Researcher: The surface this minibinder covers is a patch of strands and flanking loops on a DUF1349 domain-containing protein from Bacillales.

The target sequence is: MWQNYEWLNKPTEIDNQQQLKFTTAGDTDFWRNTYYGFNRMTGHALLKPVPAPSFSCRIEVKLHPHQTYDQAGILLYLNEDNWLKVSAEFIPDGKSHLGAVVTSFGYSDWSSRDIDNTVFDQPLTFELVCNQQDVELYFIDGETKEQLRIAHLHAEGDWKVGPYACSPNLEGQGCDVEVLAFDCRTK

The starting binder is: MLRLYLEVPIDSERYKSIEIYKIPKDDEIKFAVKARWRNGTRIIQFFPNAEKLEEYYEFVGVEIDLRR

Modeller: Every structure and outcome here is a prediction, with no measurement behind it. The binder's fourth strand pairs backbone to backbone with target Trp110 and Ser112, while its third strand and helix cover the stretch around target Ile150.

Researcher: True or false: Trp37Lys with Lys52Leu would boost affinity.

Modeller: False; predicted affinity drops sharply. Binder Trp37, on the third strand, lies across target Gln147, Leu148, Arg149 and Ile150, and the helix's Lys52 touches target His154. The variant cannot be placed reliably. Losing the broad ring is a plausible cause, but the mutations aren't separated.

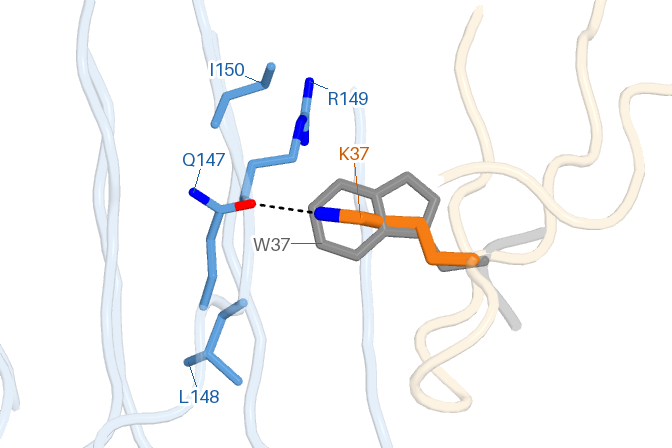
Trp37Lys beside target Gln147 to Ile150, with the old side chain gray, the new one orange and target residues blue. In every panel, a dashed line is a polar contact in that particular model; some don't hold up in repeat predictions, and the text doesn't count them.

Researcher: Does Phe31Tyr with Lys52Tyr retain, exceed or fall short of the starting design's binding?

Modeller: It exceeds it in the prediction and becomes the current lead. Binder Tyr52 keeps target His154 and adds Phe105, although binder Tyr56 loses target Ala151. An aromatic ring may suit those two ringed loop residues. Binder position 31 has no lasting contact either way, but could still contribute.

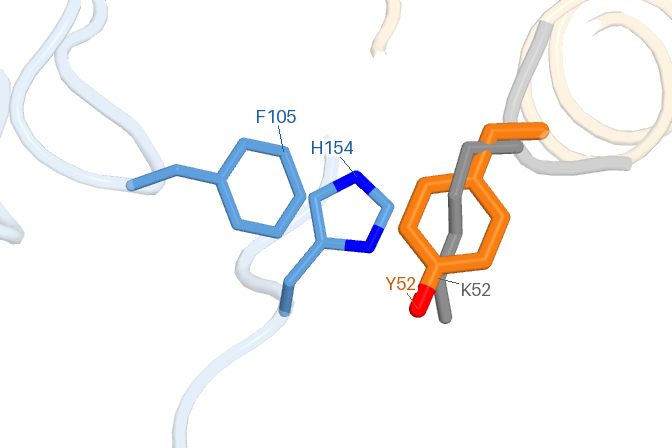
Lys52Tyr with target Phe105 and His154.

Researcher: Up, down or flat: how does Gly40Thr with Phe46Arg affect binding?

Modeller: Down, by a large computed margin. On the binder's fourth strand, Gly40 grazes target Ser112 and Arg113, and Phe46 rests against target Thr34, Asp109 and Trp110. No dependable arrangement emerges afterwards. Either the ring or glycine's backbone freedom may be missed.

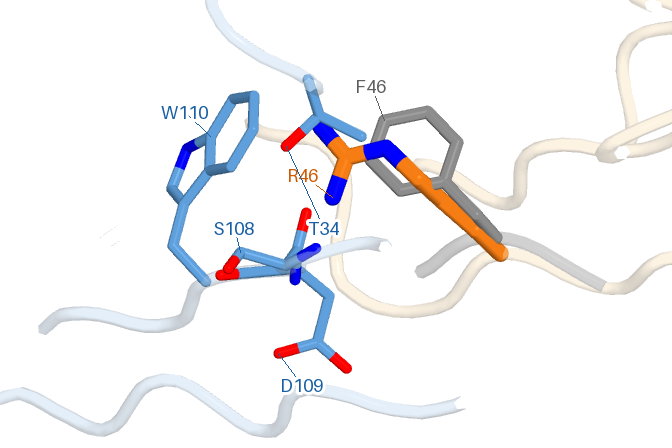
Phe46Arg, overlaid on the earlier design's pose, near target Thr34, Asp109 and Trp110.

Researcher: Is Trp37Met with Phe59Leu likely to harm binding?

Modeller: Yes, it is predicted to be very harmful. Binder Met37 only brushes target Gln147 and Leu148, suggesting that a flexible hydrophobic chain cannot replace tryptophan's flat face. On the helix, position 59 also trades target Asp134 and Ile150 for His152.

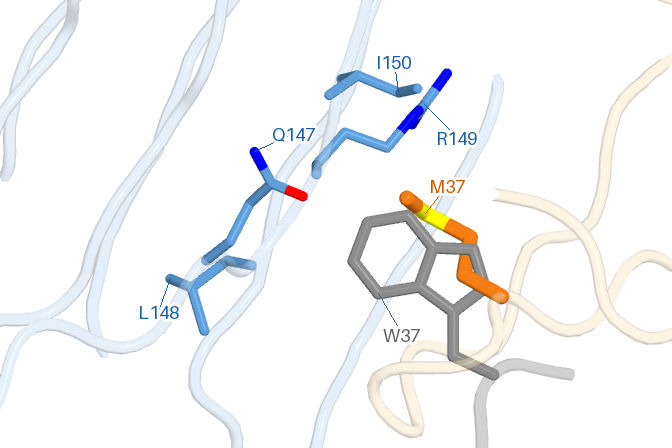
Trp37Met with target Gln147 to Ile150.

Researcher: Is the variant with Glu28Asn and Trp37Ser a stronger binder?

Modeller: No, it is modelled as far weaker. The binder's loop residue Glu28 lies against target Tyr107 beforehand, but the variant's placement is uncertain. Serine is probably too small to cover the strand as Trp37 does.

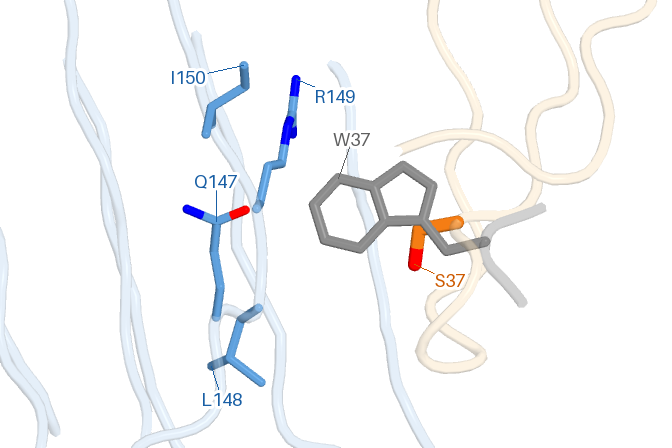
Trp37Ser with target Gln147 to Ile150.

Researcher: Tell me if Thr41Val with Val62Ile compromises binding.

Modeller: It doesn't; predicted binding strengthens, and both mutations join the current lead. On the fourth strand, Thr41 only skims the target, whereas Val41 settles against target Arg113 and Leu148. Swapping a hydroxyl for a methyl plausibly suits leucine and arginine's hydrocarbon stem. Binder loop position 62 has no persistent contact before or after, and its share is unknown.

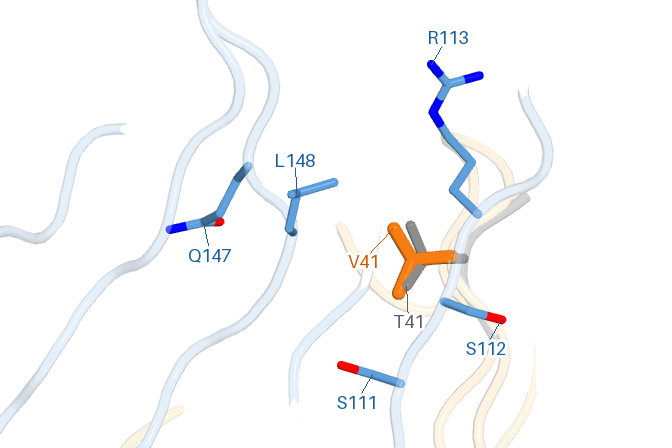
Thr41Val near target Ser112, Arg113 and Leu148.

Researcher: True or false: Val41Arg with Phe46Thr would raise affinity.

Modeller: False; computed affinity falls steeply, with no trustworthy bound arrangement. Binder Arg41 would bring bulk and positive charge beside target Arg113, while Thr46 removes the ring that meets target Thr34 and Asp109. Either could be responsible.

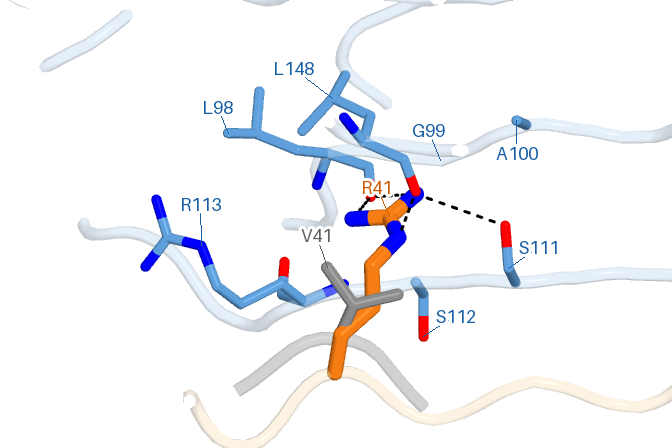
Val41Arg near target Ser111, Arg113 and Leu148.

Researcher: Does Glu28Asp with Phe59Leu match, exceed or fall short of the current lead?

Modeller: It exceeds it in predicted binding, so both carry forward. Binder Asp28 stays against target Tyr107 and gains a hydrogen bond to it, perhaps because the shorter chain positions its carboxylate better. Binder Leu59 keeps target Asp134 but loses Ile150. Its presence here suggests Trp37Met was the main liability in their earlier pairing.

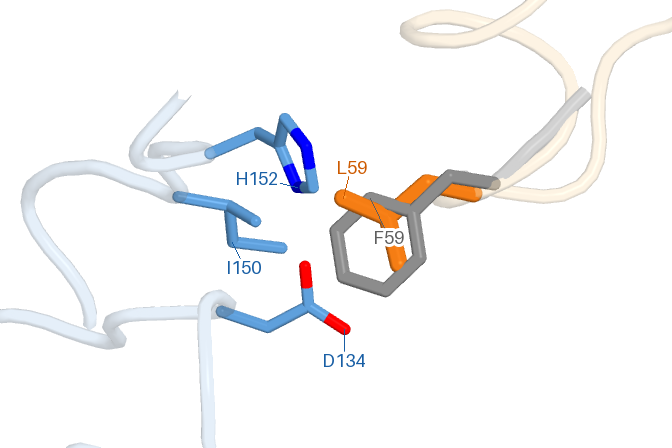
Phe59Leu with target Asp134, Ile150 and His152.

Researcher: Up, down or flat for Ile10Val with Trp37Arg?

Modeller: Down, as modelled. Binder Arg37 hydrogen-bonds to target Gln147 but gives up tryptophan's broad coverage. Binder Arg14 also loses target Gln147 and Ile150, and binder Ile43 loses target Arg149, so the ring may support its neighbours. Loop position 10 of the binder makes no steady contact in either form.

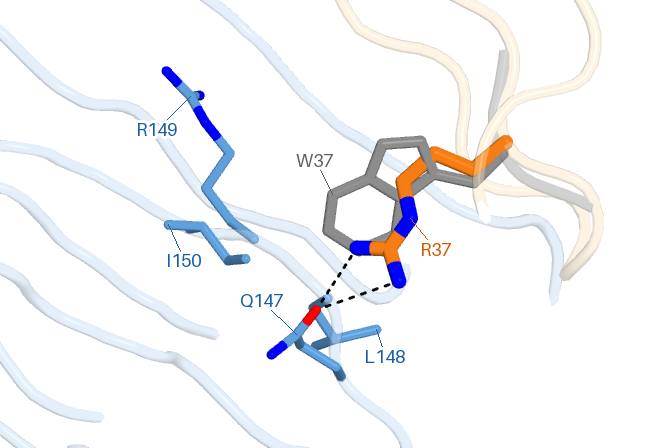
Trp37Arg with target Gln147 to Ile150.

Researcher: Is Ala32Leu with Trp37Arg likely to be harmful?

Modeller: Yes, weaker binding is expected. Arg37 again bonds to target Gln147, and the same neighbouring contacts disappear, although binder Leu59 gains target Ile150. Position 32, on the binder's third strand, engages the target in neither form, which points toward the shared arginine.

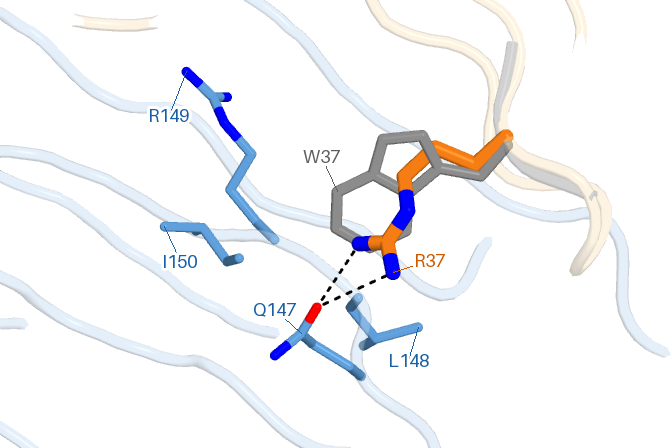
Trp37Arg beside target Gln147, Leu148, Arg149 and Ile150.

Researcher: Does Ile29Thr with Val60Ile make a stronger binder?

Modeller: No, a much weaker one in the prediction. The binder's loop residue 29 loses target Tyr107, while helix residue 60 still touches target Ile150. Binder Asp28 loses its hydrogen bond, and binder Phe46 and Pro48 lose target Asp109 and Phe105, respectively. The more polar threonine may loosen the loop, or the larger isoleucine may shift the binder.

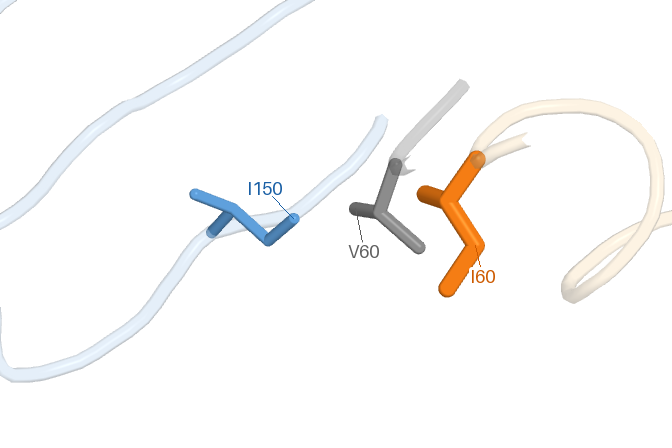
Val60Ile with target Ile150.

Researcher: Tell me if Ser17Thr with Arg38Lys compromises binding.

Modeller: No, predicted binding is about the same, and the current lead stays. Both swaps are conservative, in the binder's second strand and a loop, and neither position holds a target contact before or after.

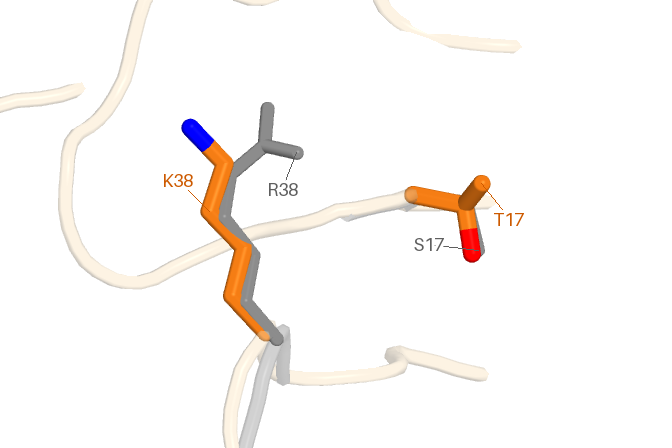
Ser17Thr and Arg38Lys, with no target residue near enough to draw.

Researcher: True or false: Trp37Arg with Arg67Pro would boost affinity.

Modeller: False; modelled affinity goes down. Binder Arg37 bonds to both the side chain and backbone of target Gln147, yet binder Arg14 loses its bond there and binder Ile43 loses target Arg149. Position 67, near the binder's end, has no lasting contact either way. The new hydrogen bonds apparently don't repay the lost ring.

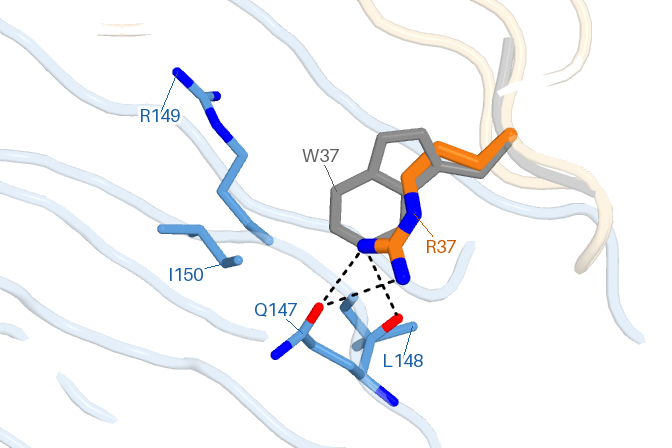
Trp37Arg alongside target Gln147 to Ile150.

Researcher: Does Val41Asp with Gln45Tyr retain, exceed or fall short of the current lead's binding?

Modeller: It is predicted to fall far short, and its placement is unresolved. Binder Asp41 would put a charge against target Leu148, where valine offers a nonpolar surface, a cost that target Arg113 may not offset. On the same binder strand, Gln45 only grazes target Asp109 and Arg149, and tyrosine might crowd them.

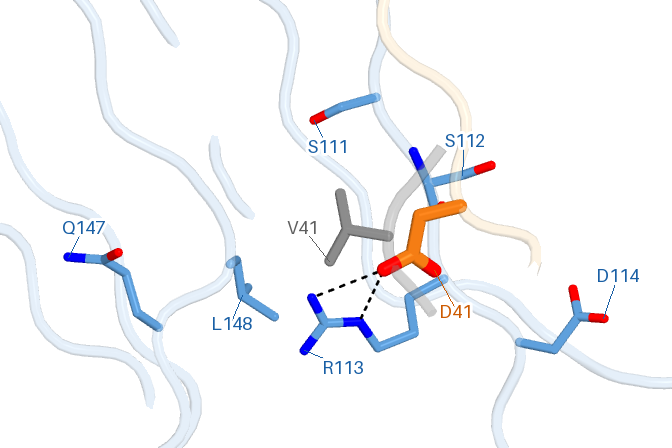
Val41Asp near target Arg113, Asp114 and Leu148.

Researcher: Up, down or flat for Ile23Glu with Tyr56Glu?

Modeller: Far down, by prediction. The helix's Tyr56 leans on target Ile150 and hydrogen-bonds to its backbone. Glu56 makes only glancing contacts, and binder Trp37 loses Ile150 too. A carboxylate probably suits this hydrophobic spot poorly. Binder loop position 23 has no steady contact either way, though an indirect effect is possible.

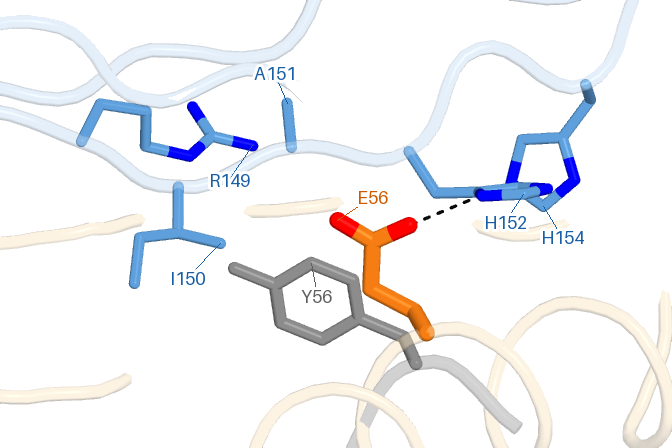
Tyr56Glu near target Arg149, Ile150 and Ala151.

Researcher: Is Ile23Met with Leu59Ser likely to be harmful?

Modeller: Yes, this trial lowers computed binding. Binder Leu59 touches target Asp134, whereas Ser59 has no stable partner, perhaps because it is too short. Binder position 23 still makes no regular contact.

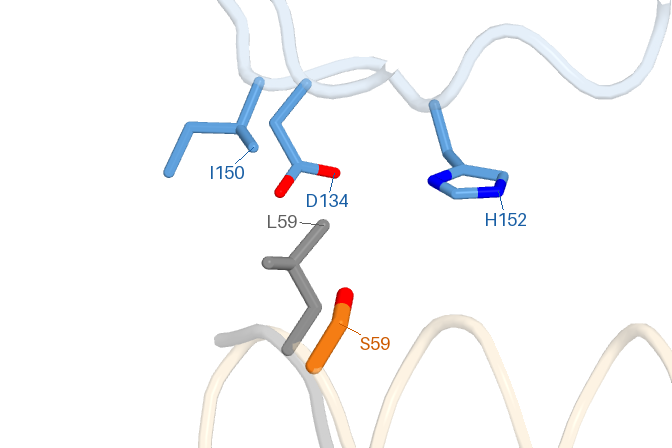
Leu59Ser with target Asp134, Ile150 and His152.

Researcher: Which design comes out best overall?

Modeller: The one carrying Glu28Asp, Phe31Tyr, Thr41Val, Lys52Tyr, Phe59Leu and Val62Ile. It is predicted to bind far better than the start, with a confidently modelled interface.

Its sequence is: MLRLYLEVPIDSERYKSIEIYKIPKDDDIKYAVKARWRNGVRIIQFFPNAEYLEEYYELVGIEIDLRR

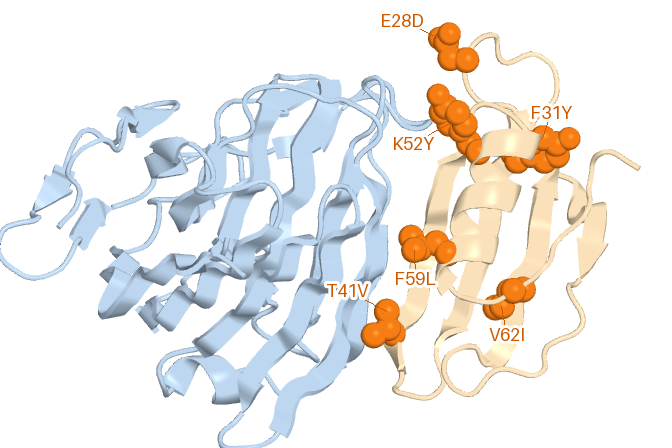
The final complex, with the target pale blue, the binder pale orange and side chains that differ from the start as orange spheres.

Researcher: What does this target want from a binder?

Modeller: The predictions favor a strand paired through binder Arg42 and Ile44 with target Ser112 and Trp110, plus a salt bridge from Arg42 to target Asp114. Around it they favor binder aromatics: Trp37 across target Gln147 to Ile150, Phe46 by target Thr34 and Asp109, Tyr52 against target Phe105 and His154, and Tyr56 on target Ile150.

They also favor a small nonpolar residue at binder position 41, a short acid at 28 and a hydrophobic side chain at 29 for target Tyr107, and leucine-like bulk at 59. Because the mutations come in pairs, these individual preferences are inferences. The most consistent warning is against replacing Trp37; also avoid charge at binder positions 41 and 56, removing the ring at 46, and small polar residues at 29 and 59.